# Editing a nanobody against PrtN

The target, the pyocin activator protein PrtN from Pseudomonadota: MECTTLKTVFLLMAQYDARAVIPIEWVARDFFSHLTADNLVRKISAGAIALPLVRMEDSVRSAKGISLLDLAAYIDRRVEAARKECRQLTGQGGR

The starting nanobody: QVQLVQSGGGLVQAGGSLRLSCAASVRLSNIILIGWYRQAPGKQRELVADIYLQIYITYADSGKGRFTISRDNAKNTVYLQMNRLKPEDTAVYYCHAIPFSPELPSAWGQGTQVTVSS

Structure prediction before any mutation:
Amino acid sequence: MECTTLKTVFLLMAQYDARAVIPIEWVARDFFSHLTADNLVRKISAGAIALPLVRMEDSVRSAKGISLLDLAAYIDRRVEAARKECRQLTGQGGR
Amino acid sequence: QVQLVQSGGGLVQAGGSLRLSCAASVRLSNIILIGWYRQAPGKQRELVADIYLQIYITYADSGKGRFTISRDNAKNTVYLQMNRLKPEDTAVYYCHAIPFSPELPSAWGQGTQVTVSS
């Protein structure tokens, strides 16, 4: 099985100049463009999107973000789920 | 649900070229992985080329050096340029996409026939 987590991390680092935490506004703009940043925060807080929110500071009013590593893991989970659906069409055993 | 509408394809003589198009119903930035598979009669569907996170391109050996995948974000469209076609490239070509949103399952295009005569 190919290690896709490392590849995804490197690609995201290239996109985001190796920031450890990506502002939620950028995540919405770049990957959830059908949602406002506020709607994305609400869906994450409600558990509908499995991405941990990170506060940029120690106050409830602070800006929010997503860890680059957690975003990479989310992407890898989406790809693995889709590959399970494709397995019958390609004839490949679980990957 | 993401819809992928394919165009292009058809009959071409060996050595010729074709360009396949795949228009997505969502922005390409909202797609993790998009690309092309093909399936010849009696064979399993195989990867031809794909683009991961809009940056990382992979080509299968069968078309490497002859096929080029590209994208036009303004049109939400991905292309497969196929040059120096061989009879072995005869297949139904399918576009496939994996979106970011968990509410959207992966999607396949309707398929387009490419026939390369000798």
């Amino acid at each position: 099985m190919e290690c896709t987590t490392l590849k995804t991390v490197f690609l995201l680092m290239a996109q985001y100049d190796a920031r450890a935490v990506i502002p939620i506004e950028w995540v919405a703009r770049d990957f959830f463009s059908h949602l406002t940043a506020d709607n994305l925060v609400r869906k994450i807080s409600a558990g509908a999107i499995a991405l941990p929110l990170v506060r940029m500071e120690d106050s409830v009013r602070s800006a929010k973000g997503i860890s680059l590593l957690d975003l990479a893991a989310y992407i890898d989970r989406r790809v693995e789920a889709a590959r399970k659906e494709c397995r019958q069409l390609t004839g490949q055993g679980g990957r | 649900q993401v819809q992928l509408v394919q165009s292009g394809g058809g009959l071409v003589q060996a050595g010729g070229s074709l360009r396949l198009s795949c228009a997505a119903s969502v922005r390409l930035s909202n797609i993790i992985l998009i690309g092309w598979y093909r399936q010849a009669p009696g064979k399993q569907r195989e990867l031809v080329a794909d683009i991961y996170l809009q940056i990382y391109i992979t080509y299968a050996d069968s078309g490497k050096g002859r096929f080029t995948i590209s994208r036009d974000n303004a049109k939400n469209t991905v292309y497969l340029q196929m040059n120096r076609l061989k009879p072995e490239d005869t297949a139904v070509y399918y576009c496939h996409a994996i979106p970011f949103s968990p509410e959207l399952p992966s999607a396949w295009g309707q398929g387009t026939q490419v026939t390369v005569s000798s």

The site combined helical and loop surfaces of PrtN. The nanobody's CDR1 met the target's Ser33, Ile75 and Arg78, while CDR2 covered Lys7, Thr8 and Leu11. CDR3 ran along the helix bearing Tyr74 and Arg78 and reached toward Lys43 and Ile49.

All structures and binding effects here were inferred by computation, not observed. Numbering is sequential along each chain and follows no antibody scheme. Edited residues are always the binder's, and the residues they touch are the target's.

## CDR3 and the edge of CDR2

Trial 1 changed Ile98 to Gln in CDR3, where the isoleucine rested against the target's Val79 and Ala82. The variant was predicted to bind more weakly than the start. It could not be placed reliably, but a polar amide was probably a poor partner for those two nonpolar side chains.

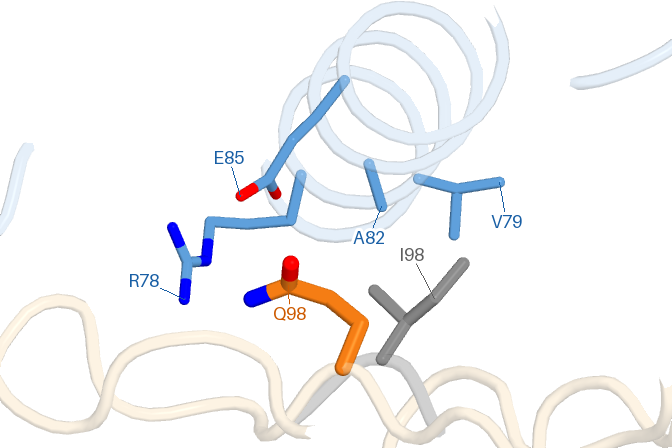
Ile98 to Gln near Arg78, Val79 and Ala82, with the old side chain gray, the new one orange and target residues blue. In every panel, a dashed line is a polar contact in that particular model; the discussion ignores those that don't recur across predictions.

Trial 2 paired Tyr56 to Trp in CDR2 with Pro102 to Val in CDR3. The tyrosine had touched Lys7 and Leu11, the proline Ile49. Predicted binding was about unchanged, and the start remained the running best. Tryptophan kept the same partners, while valine traded Ile49 for Arg78 and a backbone hydrogen bond to Tyr74, apparently an even exchange.

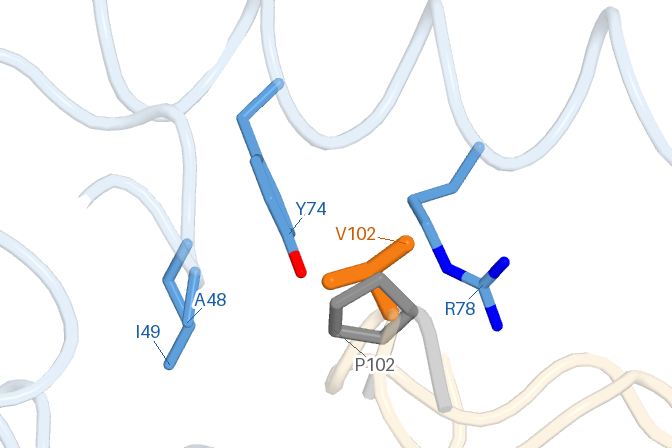
Pro102 to Val beside target Ile49, Tyr74 and Arg78.

Trial 3 changed Ser101 to Asp, at a CDR3 position with a backbone hydrogen bond to Arg78. This design was predicted to bind more tightly and became the running best. Aspartate lay against Phe32 and His34 and hydrogen-bonded to the histidine. Engaging this target loop probably outweighed losing the Arg78 bond and the binder's Tyr56 contact with Leu11.

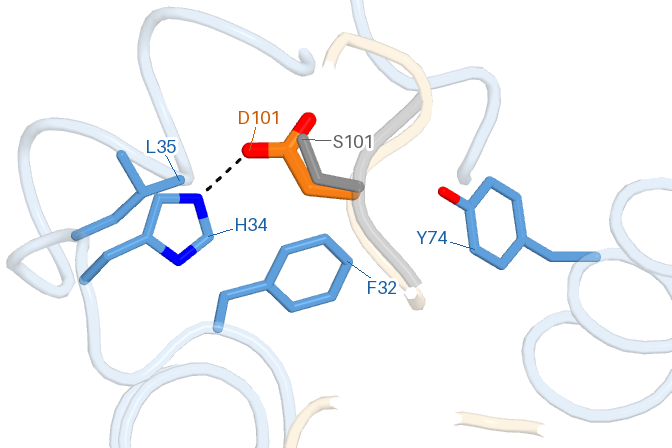
Ser101 to Asp beside target Phe32 and His34.

Trial 4 combined Tyr56 to Lys, Pro102 to Asp and Leu104 to Phe. The old residues had touched Lys7, Ile49 with Arg78, and Arg78 through the backbone, respectively. Tighter binding was predicted, and all three edits were carried forward. Lys56 only grazed Leu11, but Asp102 met Tyr74 and Arg78, and Phe104 added His34 while keeping its backbone bond. The binder's framework also reached the target's Thr90 and Gly91. The broader CDR3 contact may have helped, though no edit could be credited alone.

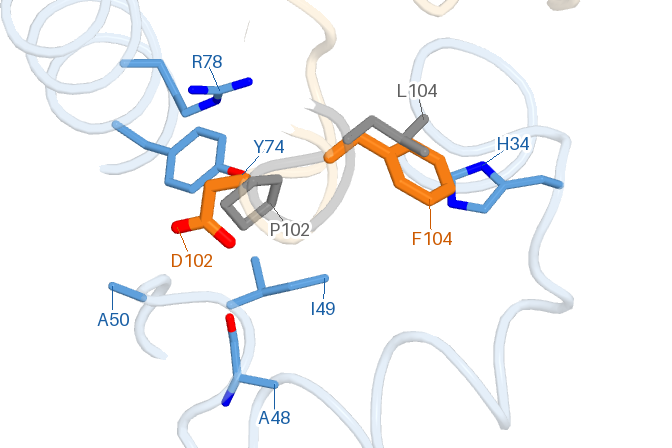
Pro102 to Asp and Leu104 to Phe near target His34, Tyr74 and Arg78.

Trial 5 changed Phe100 to Leu and returned Asp101 to Ser. The phenylalanine had nestled against Phe31, Phe32 and Ile75, and the aspartate had bonded to His34. The pair was predicted to bind much more weakly than the running best. Leucine kept the ring's partners, though perhaps filling the space less well, and serine lost His34. Serine had already fared worse than aspartate here, so leucine's share of the loss was unclear.

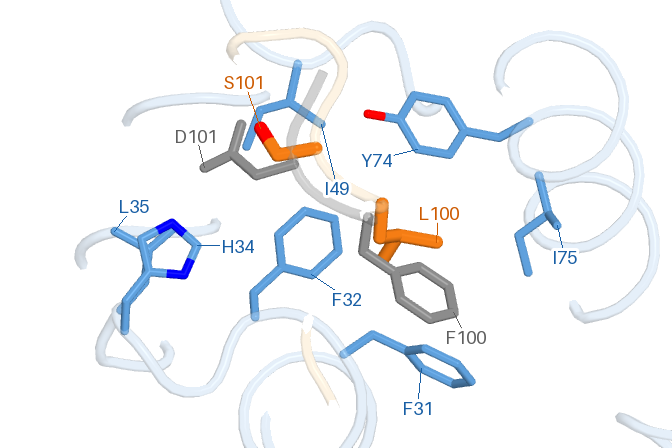
Phe100 to Leu and Asp101 to Ser near target Phe31, Phe32, His34 and Ile75.

## Across the CDR loops

Trial 6 made an edit in each loop: Asn30 to Gly, Tyr52 to Leu and Ser106 to Gly. Asn30 had touched Phe31 and bonded to Ser33, and Ser106 had bonded to Glu85. Tyr52 had covered Lys7, Leu11 and Ile75, with hydrogen bonds to Thr8 and Asp76. Much weaker binding was predicted. The glycines made almost no contact, and leucine retained only Leu11. Thinning three contacts together probably cost more than a new salt bridge from binder Asp50 to target Arg83 could repay.

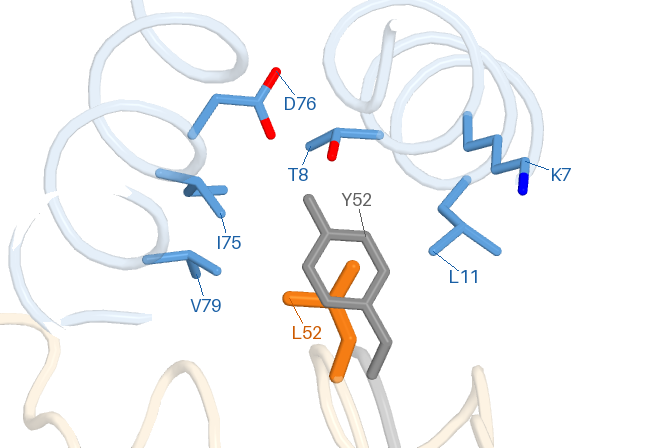
Tyr52 to Leu near target Lys7, Thr8, Leu11 and Ile75.

Trial 7 changed Lys56 to Tyr, Asp101 to Leu and Phe104 to Glu. The lysine had brushed Leu11, and the other two had both touched His34. Predicted binding stayed about level, and the edits were not kept. Tyr56 met Lys7, Leu101 met Phe32 and Ile49, and Glu104 sat near the like-charged Glu85. New contacts from the binder's Pro105 to Arg78, Ala81 and Ala82 may have offset the loss of His34.

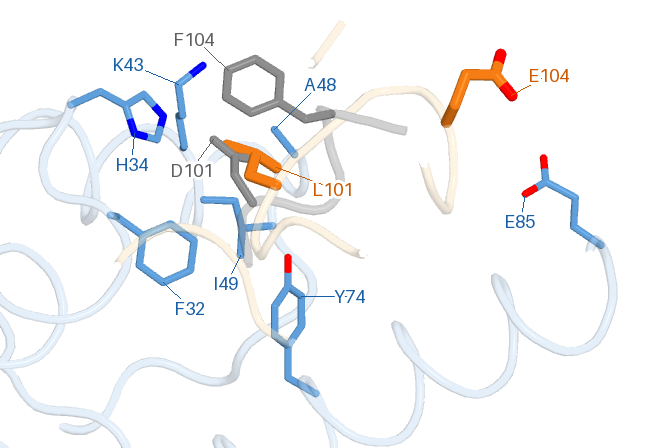
Asp101 to Leu and Phe104 to Glu near target Phe32, His34, Ile49 and Glu85.

## The Leu11 patch and the Ser33 loop

Trial 8 changed Leu53 to Asp in CDR2, where the leucine lay against Leu11. The variant was predicted to bind far more weakly, and no dependable pose emerged. A carboxylate on this nonpolar patch would likely have had to shed water without gaining a charged partner.

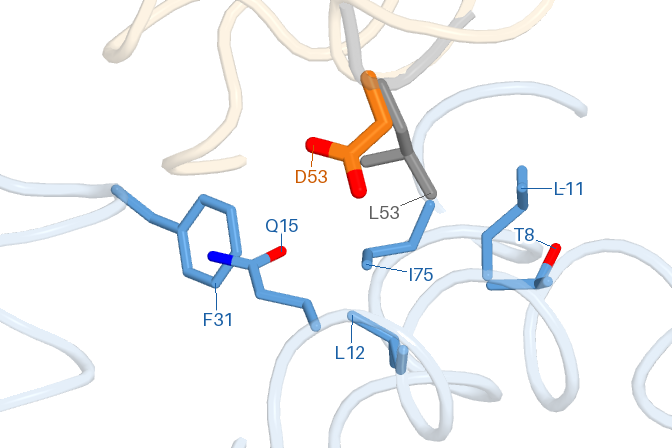
Leu53 to Asp, laid onto the earlier design's pose, near target Leu11 and Ile75.

Trial 9 shortened Asn30 to Ser in CDR1. The asparagine had touched Phe31 and hydrogen-bonded to both the side chain and backbone of Ser33. Binding was predicted to be weaker. Serine preserved both bonds but lost Phe31, and the binder's Arg45 left Thr90. Hydrogen bonding alone thus seemed insufficient, with asparagine's extra reach also counting.

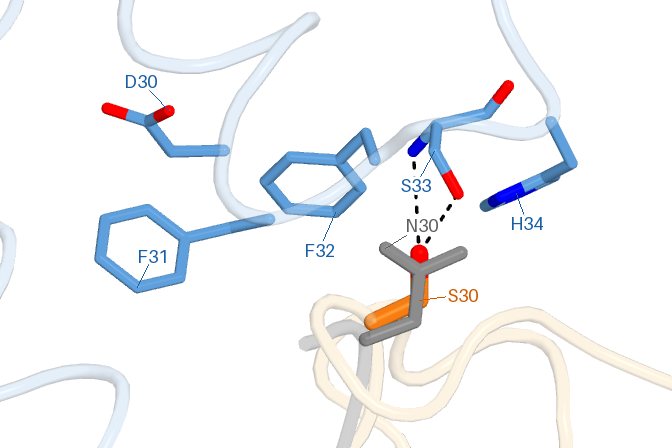
Asn30 to Ser beside target Phe31 and Ser33.

Trial 10 combined Asn30 to Tyr with Asp101 to Leu, replacing the residues bonded to Ser33 and His34. This design was predicted to bind much more weakly, and its placement was uncertain. Removing both polar anchors on one target loop was a plausible cause, as was crowding by the tyrosine, but the two edits could not be separated.

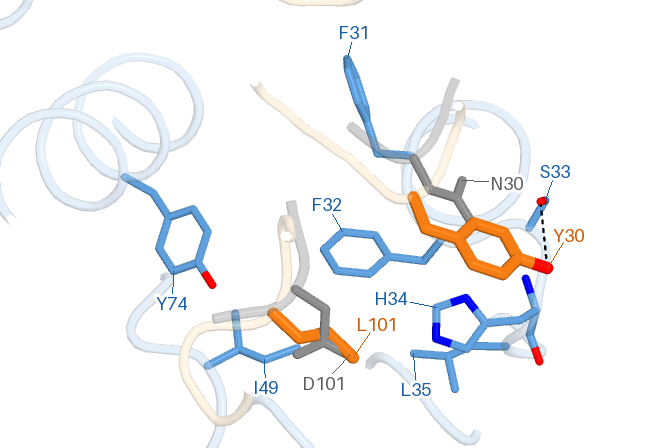
Asn30 to Tyr and Asp101 to Leu around target Phe32, Ser33 and His34.

Trial 11 changed only Asp101 to Arg, at the contact with Phe32 and His34. Far weaker binding was predicted, with no trustworthy arrangement of the complex. The long, positive side chain probably fitted poorly where a short hydrogen-bond acceptor had met the histidine.

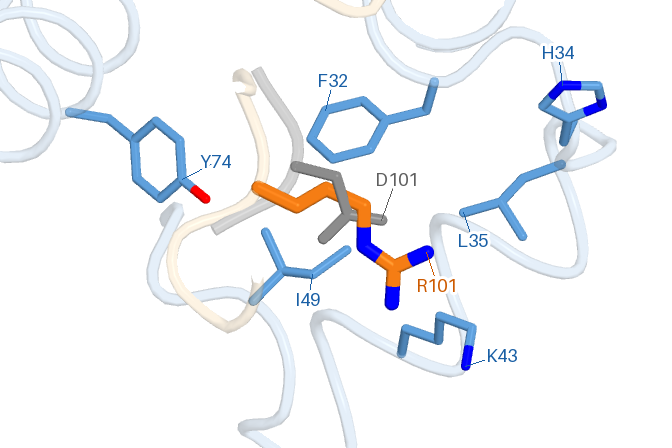
Asp101 to Arg near target Phe32, His34 and Lys43.

Trial 12 changed Ser29 to Tyr in CDR1 and Ile55 to Glu in CDR2. The serine had skimmed the target's Asp30 and Phe31, and the isoleucine had leaned on Leu11. The pair was predicted to bind much more weakly and could not be positioned with confidence. Charge beside Leu11 may again have been costly, although the added bulk at position 29 could also have been responsible.

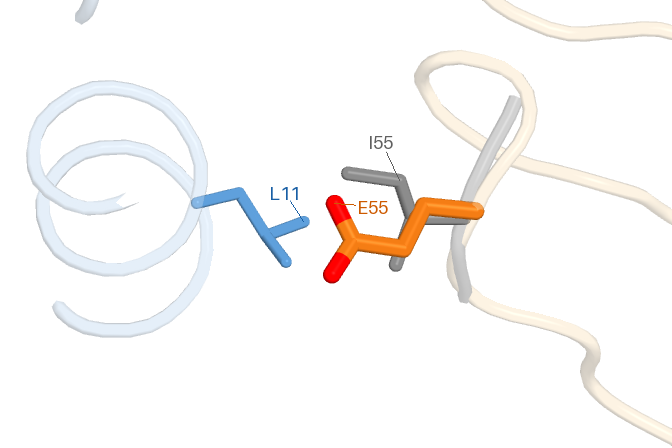
Ile55 to Glu, laid onto the earlier design's pose, beside target Leu11.

## CDR2 beside Lys7

Trial 13 changed Tyr52 to Phe, removing the hydroxyl from a residue that touched Lys7, Leu11 and Ile75 and bonded to Thr8 and Asp76. The variant was predicted to bind more tightly and became the running best. Both hydrogen bonds vanished, yet the ring kept its other partners and settled against Thr8, while the binder's Leu53 gained Ile75. The hydroxyl's bonds may not have repaid the cost of burying it.

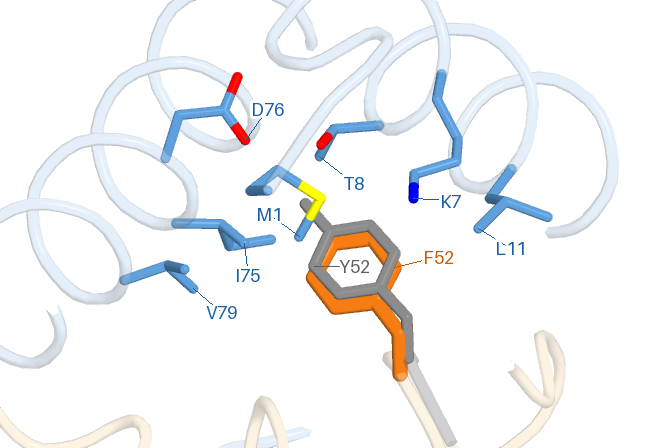
Tyr52 to Phe among target Lys7, Thr8, Leu11, Ile75 and Asp76.

Trial 14 reversed a charge with Lys56 to Asp, at a position only lightly touching Lys7 and Leu11. Predicted binding hardly moved, so lysine stayed. Aspartate did form a salt bridge with Lys7, but at this peripheral position water probably competed for both charges.

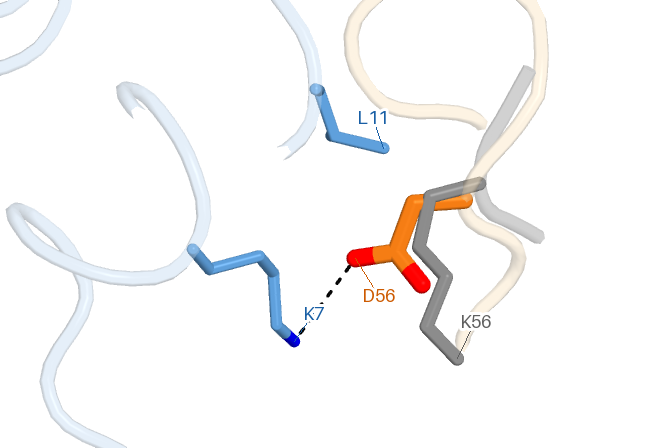
Lys56 to Asp near target Lys7 and Leu11.

## Along CDR3 and beside Leu11

Trial 15 changed Asp101 to Asn and Asp102 to Glu. The first aspartate had engaged Phe32 and His34, the second Tyr74 and Arg78. Together the edits were predicted to bind more tightly, giving a new running best. Both residues kept their partners, including the His34 hydrogen bond, and added Ile49. The longer Glu102 also bonded to the backbone of Ala50. Closer contact with that target loop was a likely reason, though neither edit was tested alone.

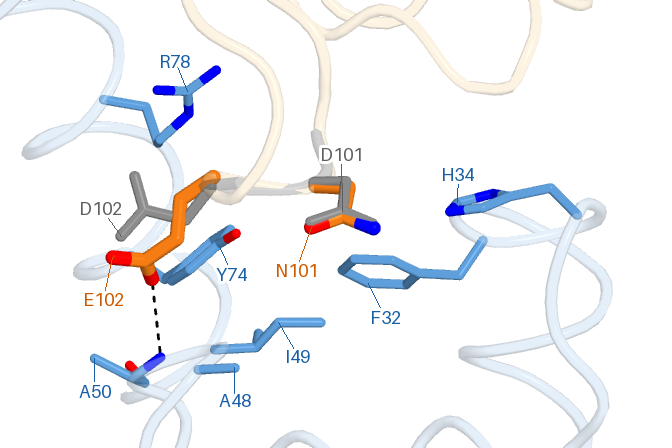
Asp101 to Asn and Asp102 to Glu near target His34, Ile49, Ala50 and Tyr74.

Trial 16 changed Leu53 to Gln, where the leucine now touched both Leu11 and Ile75. The variant was predicted to bind far more weakly, and its pose was unresolved. Since neutral glutamine fared poorly, as aspartate had, polarity itself seemed to be the problem here.

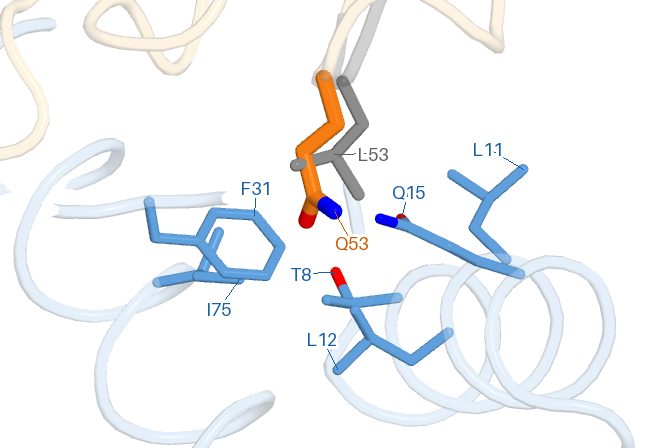
Leu53 to Gln near target Leu11 and Ile75.

Trial 17 changed Asn101 to Leu, replacing a residue that touched Phe32, His34 and Ile49 and hydrogen-bonded to His34. Much weaker binding was predicted. Leucine kept all three neighbors and gained a backbone bond to Arg78, but lost the histidine bond, and the binder's Glu102 and Glu103 lost contacts too. The polar bond probably helped seat this stretch of CDR3. Leucine's tolerance in trial 7 may have depended on the different residues around it.

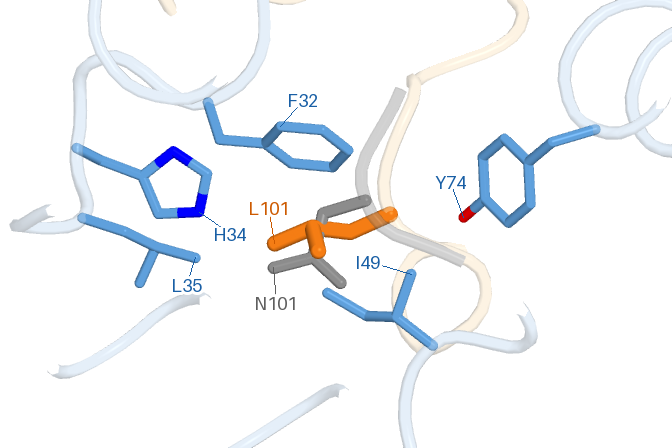
Asn101 to Leu beside target Phe32, His34 and Ile49.

Trial 18 changed Ser106 to Lys, at a hydrogen bond to Glu85. The design was predicted to bind more weakly. Lysine formed a salt bridge with Glu85 and touched Ala82, so the contacts did not explain the decline.

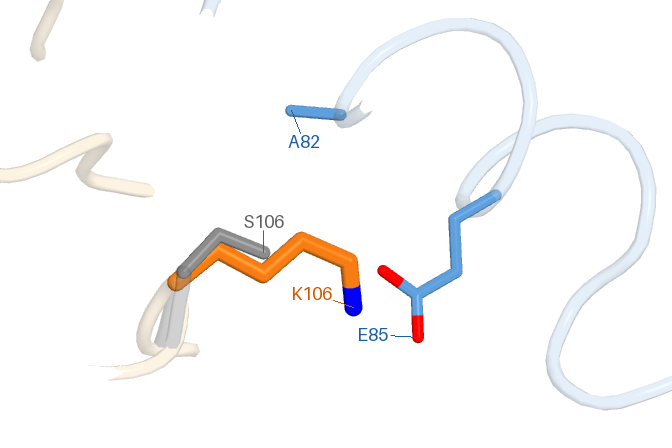
Ser106 to Lys near target Ala82 and Glu85.

Trial 19 changed Phe104 to Tyr, where the ring lay against His34 and the backbone bonded to Arg78. Predicted binding was essentially the same, and phenylalanine stayed. Both contacts persisted, suggesting that the hydroxyl found nothing useful to do.

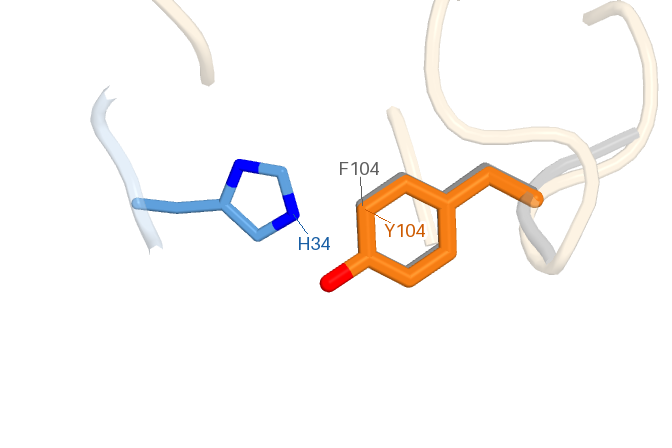
Phe104 to Tyr beside target His34.

## The resulting complex

The best design overall came from trial 15: QVQLVQSGGGLVQAGGSLRLSCAASVRLSNIILIGWYRQAPGKQRELVADIFLQIKITYADSGKGRFTISRDNAKNTVYLQMNRLKPEDTAVYYCHAIPFNEEFPSAWGQGTQVTVSS

It differed from the start by Tyr52 to Phe, Tyr56 to Lys, Ser101 to Asn, Pro102 to Glu and Leu104 to Phe. It was predicted to bind far more tightly than the start, with a confidently modelled interface.

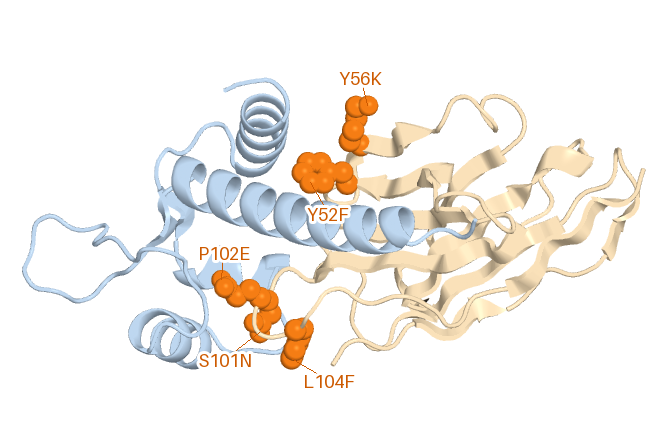
The final complex, with the target pale blue, the binder pale orange and the side chains that differ from the start as orange spheres.

## What PrtN wants from a binder

The predictions favored nonpolar side chains over the target's helices: Phe52 and Leu53 on Leu11 and Ile75, and Ile98 on Val79 and Ala82. Ile55 and Phe100 fitted this pattern, though neither was edited alone.

At the target's loops, they favored precisely sized polar groups: Asn30 for Ser33, and Asn or Asp at 101 for His34. The best design also used Glu102 to reach Ala50, Glu103 to pair with Lys43, an aromatic ring at 104 against His34, and backbone bonds from CDR3 to Tyr74 and Arg78. Position 56 tolerated varied side chains.

The predictions argued against polar residues at 53 and 98, arginine or a lone leucine edit at 101, and trimming Asn30. Added salt bridges brought no predicted gain at either 56 or 106, and at 106 the small serine was preferred.